# Editing a minibinder against a ribosomal protein bS18 acetyltransferase

The target is [ribosomal protein bS18]-alanine N-acetyltransferase from Acidobacteriota.

Target sequence: MRPSDLDEVLAIEEASFSVPWSRESFLFELQANPYARNFVMRRGGSVVAFACVWVVDDELKINNIAVGAAVRRKGHGSALLRWILDYGRSVQCTEATLEVRPSNRSARALYAAFGFEVVGRRKGYYRDTHEDAILMAVDL

Starting binder: REKAKLMKKMYFILRAADQNGELPDFDPDEAEEMIREIDPDDRELLDFFIAALEFALKNPKLSDESRRIVRRLLDAVREKAAE

Modelled complex:
Amino acid sequence: MRPSDLDEVLAIEEASFSVPWSRESFLFELQANPYARNFVMRRGGSVVAFACVWVVDDELKINNIAVGAAVRRKGHGSALLRWILDYGRSVQCTEATLEVRPSNRSARALYAAFGFEVVGRRKGYYRDTHEDAILMAVDL
Amino acid sequence: REKAKLMKKMYFILRAADQNGELPDFDPDEAEEMIREIDPDDRELLDFFIAALEFALKNPKLSDESRRIVRRLLDAVREKAAE
């Protein structure tokens, strides 16, 4: 991911989430965070999916992952997640972790298919809906 | 795993500041204690925390209380970095 990708990344972000990251937050992760690894998936020169992760010690923290609406249900989410977990293994990560809304059934199903299991909850984490966060992890 | 745990707290600060300007489920005493335990030679972590907390302070949506908490943590990181 590069600053020149952010118009396309933000279009996906804003269409995917009720409380999207700001452009400034994406720029901070790209320019100021040495632990950040930010990826785009392209098809025909267009950004169709993206991920923002942190690598800290041996932990891969998946902070943001989204697939464009026009390419959903075509395996792009699974392909991106597989690639990210393989990347984590290649840099000696032994665990991947994430947060997900209970109401996001498609994301939870995707994560479960990759072996993610629930390891906790954070009460009232999502301020827009007052949903808890489900904390999920997988051994890599 | 201490660094990964502290980084999770930093993530919540960055997201809270970006999304709503509030830090409601945050214990600043615990976070400050963890900052004081950082290896002062871990310059990458200390430099990142300074940059992240300064970035969070630039958000005009931060409440006065959240802004005080972020400043308090920034002061602690700067003190650790000076050791």

Every structure and outcome here is a computed prediction, and no affinity has been measured.

## F55->Q

Q: With F55->Q in the binder's helix 3, is binding tightened or loosened?

A: Loosened, the prediction suggests. F55 rests against the target's E24, S25 and F28, while glutamine reaches only F28. A broad aromatic ring probably covers this surface better than a polar amide. The starting binder remains the best design so far.

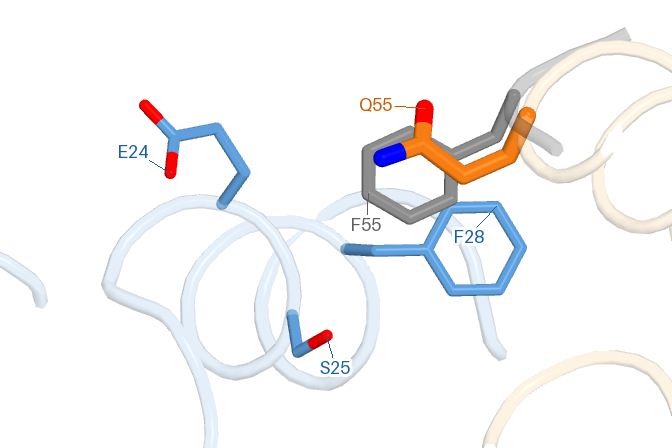
F55->Q near target E24, S25 and F28, with the old side chain gray, the new one orange and target residues blue. In every panel, a dashed line is a polar contact in that particular model; a bond that most other predictions lack is treated as absent in the text.

## Y11->F

Q: What happens to binding when the binder's helix 1 carries Y11->F?

A: Predicted binding deteriorates. Phenylalanine keeps tyrosine's contacts with target W54, K61 and N63 and adds W21, but it has no hydroxyl to hydrogen-bond to the N63 backbone. Binder Q19 also loses its bond to the target's V19 backbone. The hydroxyl seems to matter, and Y11 stays.

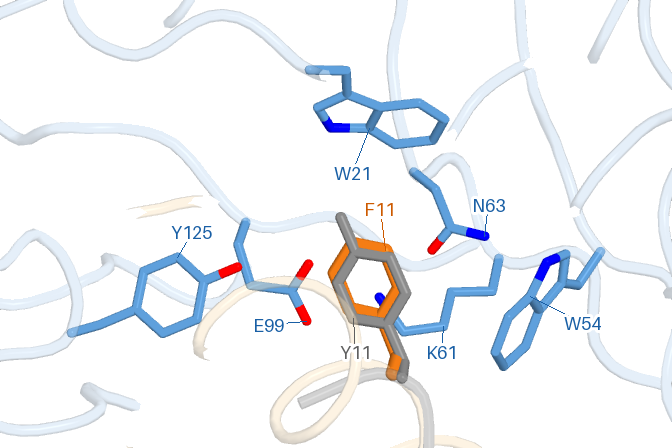
Y11->F among target W21, W54, K61 and N63.

## Q19->I

Q: What does Q19->I in helix 1 do to the interaction?

A: It loosens the modelled interaction. Both side chains touch target V19, but only glutamine can hydrogen-bond to its backbone. Nonpolar contact alone appears to be a poor substitute, so the edit is dropped.

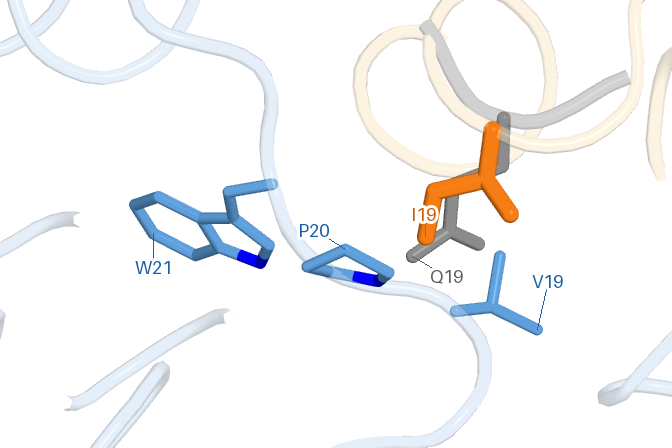
Q19->I beside target V19, P20 and W21.

## N59->R

Q: Does the binder bind better with the loop edit N59->R?

A: Yes, it is predicted to bind better. N59 has no lasting target contact, and arginine only grazes target E24. Elsewhere, binder F12 gains contact with target E99, while binder A51 leaves target F28. A positive charge near E24 may help, though these contacts do not clearly explain the gain. This candidate becomes the best design so far, and R59 carries forward.

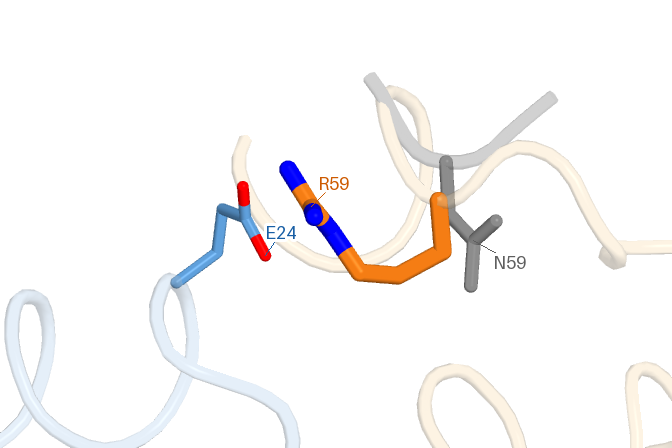
N59->R near target E24.

## K8->R

Q: Does the variant with K8->R in helix 1 hold the target more tightly?

A: Seemingly not; its predicted grip stays similar to that of the best design so far. Either positive side chain forms a salt bridge with target E59 and lies against target K61. They look interchangeable, and K8 stays.

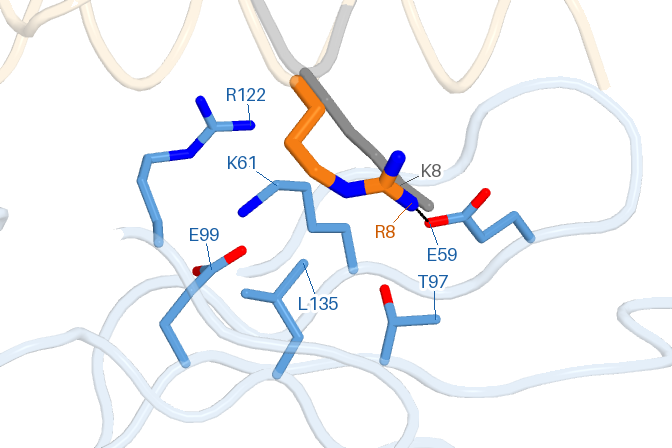
K8->R beside target E59 and K61.

## N20->D

Q: With N20->D in helix 1, is binding tightened or loosened?

A: Neither, by the look of the model. Aspartate keeps asparagine's contact with target R127 and adds a salt bridge to it. Other contacts shift, including the loss of binder Q19's hydrogen bond to target V19, which may offset the new charge pair. The edit is not kept.

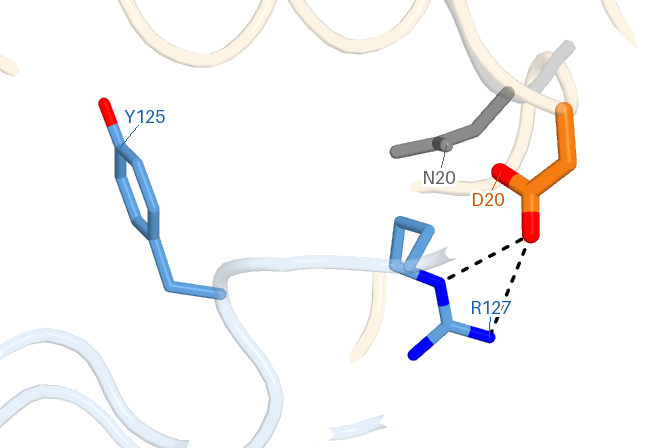
N20->D near target Y125 and R127.

## R15->M

Q: What happens to binding when helix 1 carries R15->M?

A: Binding is expected to stay level. Methionine gives up arginine's hydrogen bond to target S25 but still leans on target W21. A long side chain against that ring may matter more than the bond. R15 is retained.

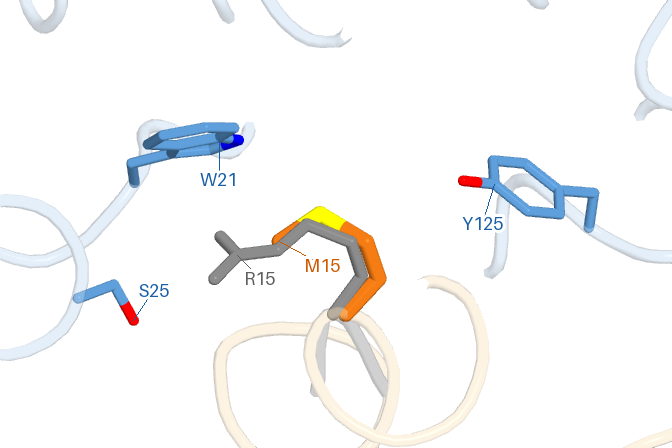
R15->M near target W21, S25 and Y125.

## A4->W and L14->D

Q: What do A4->W and L14->D, both in helix 1, do to the interaction?

A: They loosen it greatly in the prediction. Where alanine only brushes target V56 and E59, tryptophan contacts both, reaches W54 and K61, and hydrogen-bonds to E59. Aspartate, however, abandons leucine's contacts with target F28 and W54 and just skims S25. Binder R1 also loses its salt bridge to target D58.

Putting a charge beside aromatic rings is a plausible cause, but neither edit is tested alone. Both are discarded.

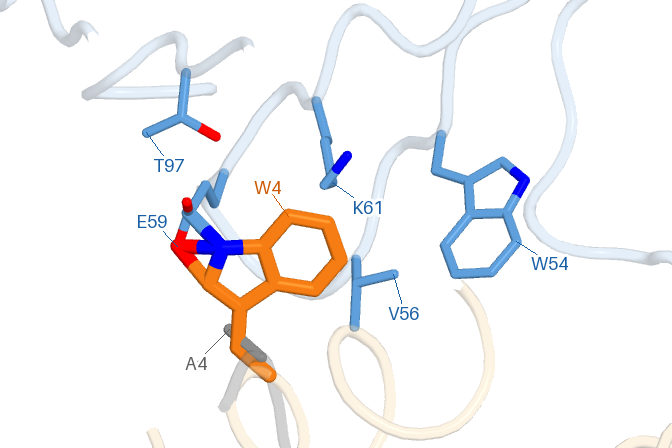
A4->W beside target W54, V56, E59 and K61.

## Y11->H and F55->S

Q: Does the binder bind better with Y11->H and F55->S?

A: No, predicted binding is far worse. Histidine still touches target W54 and N63 but loses K61 and the bond to the N63 backbone. Serine keeps only target F28, losing E24 and S25. Binder L14 also slips off target W54, and binder L45 loses its backbone hydrogen bond to target Y35. Both edited positions suffered under earlier single edits, so both may contribute here. Neither edit is kept.

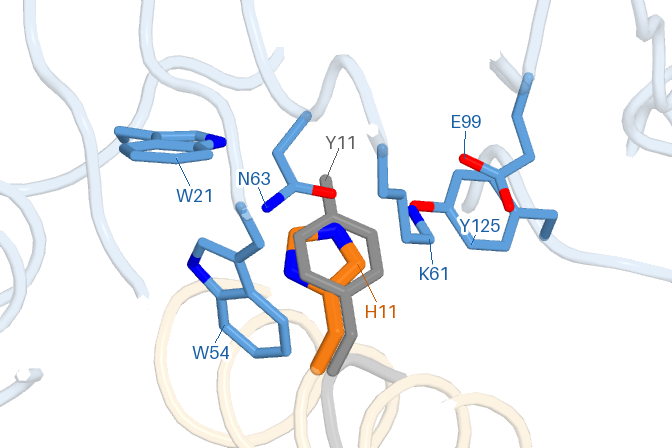
Y11->H among target W21, W54, K61 and N63.

## D18->N and A52->L

Q: Does the variant with D18->N in helix 1 and A52->L in helix 3 hold on more tightly?

A: Seemingly not; its modelled grip loosens. D18 hydrogen-bonds to target S25 and to both the side chain and backbone of S22, whereas asparagine keeps only S25. Leucine touches target F28, as alanine already does. Binder R15 also trades target W21 for Y125, and binder R1 loses its bridge to target D58.

A carboxylate may suit these serines better, though crowding by leucine cannot be excluded. Both edits are dropped.

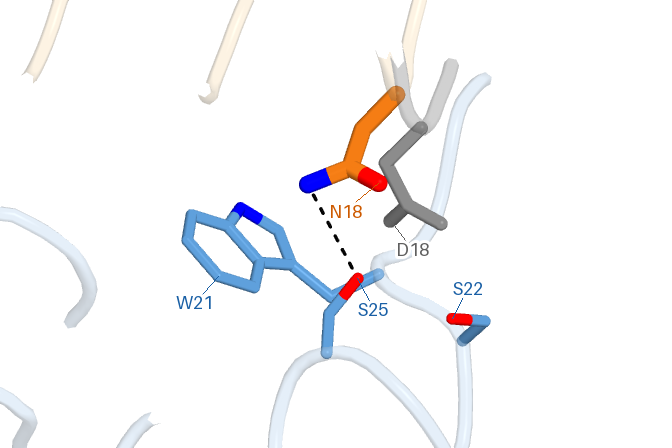
D18->N near target W21, S22 and S25.

## A4->I

Q: With A4->I in helix 1, is binding tightened or loosened?

A: Neither, according to the prediction. Isoleucine settles against target V56 and E59, which alanine scarcely reaches. There seems to be room for the bulk but little reward, so A4 stays.

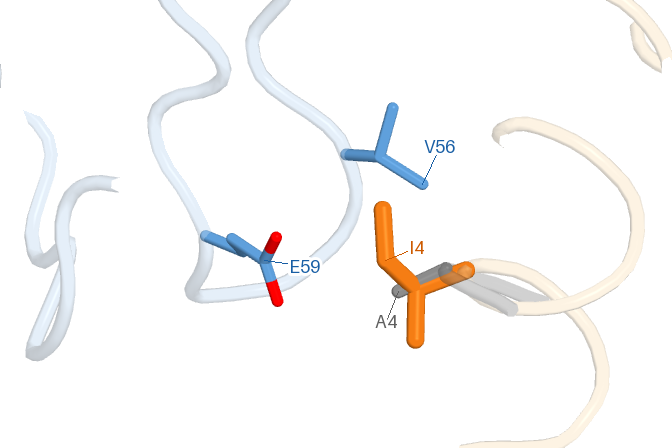
A4->I beside target V56 and E59.

## Y11->S and A52->M

Q: What happens to binding when the binder carries Y11->S and A52->M?

A: Computed binding deteriorates. Serine retains only target W54, losing K61, N63 and the backbone hydrogen bond. Methionine finds no partner beyond target F28. Binder L14 loses target W54, and binder R15 its bond to target S25. The result fits a need for tyrosine at 11, although methionine's share is unknown. Neither edit survives.

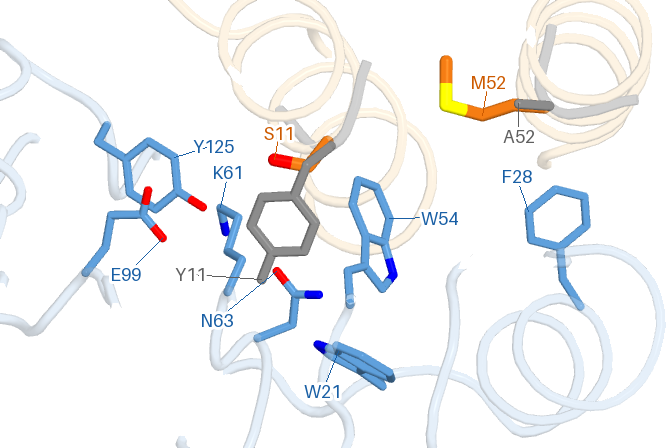
Y11->S and A52->M with target F28, W54, K61 and N63.

## M7->A and N20->Y

Q: What do M7->A and N20->Y, both in helix 1, do to the interaction?

A: They tighten the predicted interaction. N20 touches only target R127, while tyrosine spreads across V19, Y126, R127 and D128, hydrogen-bonding to D128 and the R127 backbone. Alanine keeps methionine's contacts with target W54 and V56 but loses Y35. Nearby, binder K3 gains a backbone hydrogen bond to target D57, and binder A4 meets target V56 and D57.

Tyrosine may anchor the target's loop while alanine lets the helix sit closer, but their effects cannot be separated. Both join R59 in the best design so far.

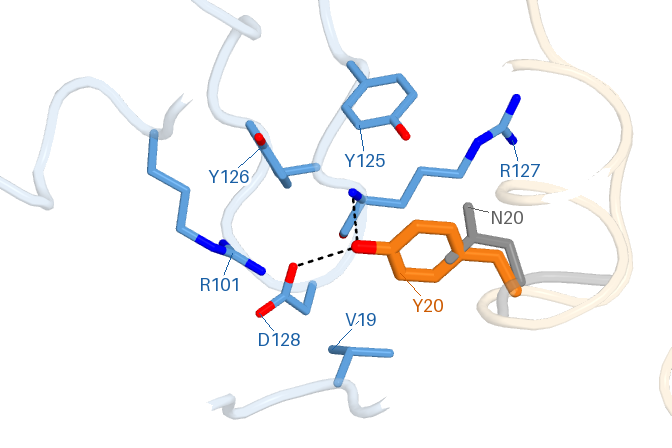
N20->Y among target V19, Y126, R127 and D128.

## E44->I

Q: Does the binder bind better with E44->I in helix 3?

A: No, it is predicted to bind about the same. Glutamate and isoleucine both lie against target P34 and Y35, which suggests that charge matters little here. E44 stays.

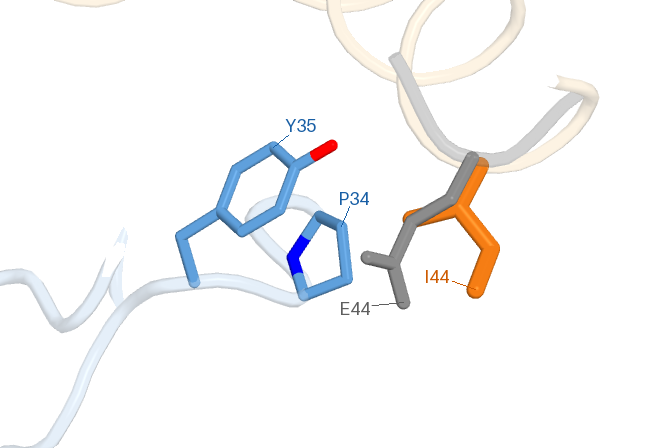
E44->I beside target P34 and Y35.

## K8->R alongside A7 and Y20

Q: Does K8->R make the updated binder hold on more tightly?

A: Seemingly not; the computed grip again stays similar. Arginine reproduces lysine's salt bridge to target E59 and its contact with target K61. Lysine is kept.

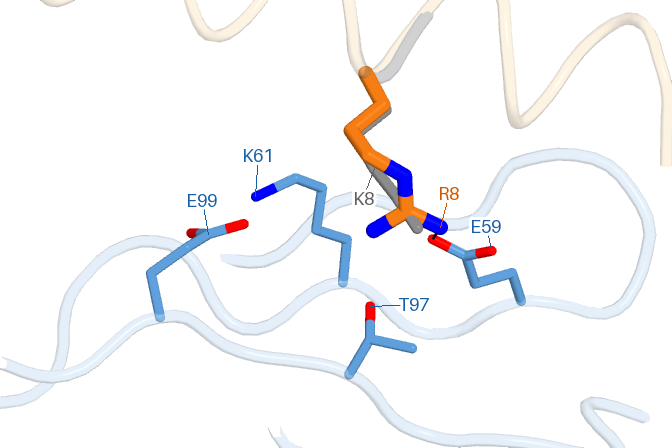
K8->R near target E59 and K61.

## E33->R

Q: With E33->R in the binder's helix 2, is binding tightened or loosened?

A: Neither, in the model. The position makes no persistent target contact with either residue, which probably explains why reversing its charge does so little. E33 stays.

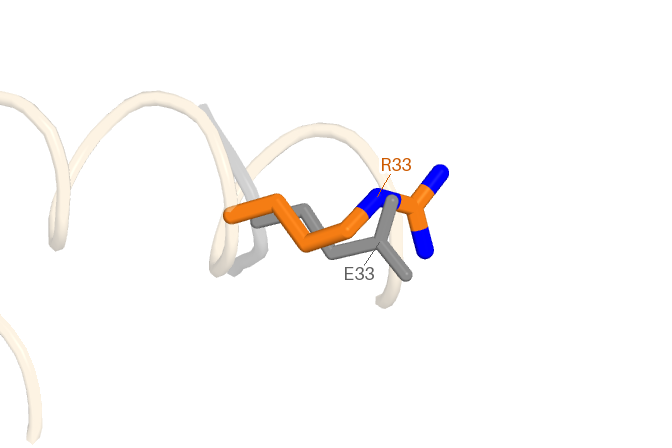
E33->R, with no target residue close enough to draw.

## What this target wants from a binder

The best design overall carries M7->A, N20->Y and N59->R. It is predicted to bind far better than the starting binder, and its interface is modelled with confidence.

Final binder: REKAKLAKKMYFILRAADQYGELPDFDPDEAEEMIREIDPDDRELLDFFIAALEFALKRPKLSDESRRIVRRLLDAVREKAAE

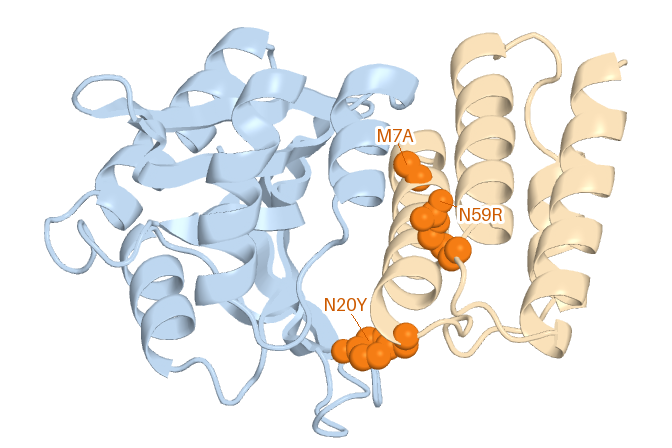
The final complex, with the target pale blue, the binder pale orange and the side chains that differ from the start as orange spheres.

Helices 1 and 3 of the binder carry most of the interface. The predictions favor tyrosine at 11, against target W54 and bonded to the N63 backbone, and phenylalanine at 55, over target E24, S25 and F28. They also favor glutamine at 19, bonded to the target's V19 backbone, and arginine at 59, near target E24.

Paired edits support alanine at 7 together with tyrosine at 20, which engages the target's loop around R127. They also suggest, without isolating either, keeping nonpolar L14 against target F28 and W54, and acidic D18 by target S22 and S25. Binder F48 and L45 sit against target Y35 but are never varied.

Binder position 8 accepts lysine or arginine opposite target E59, and the single edits at 4, 15, 33 and 44 make little difference. The predictions argue against stripping the hydrogen-bonding groups from 11 or 19, putting small or polar side chains at 55, and, more tentatively, placing a charge at 14.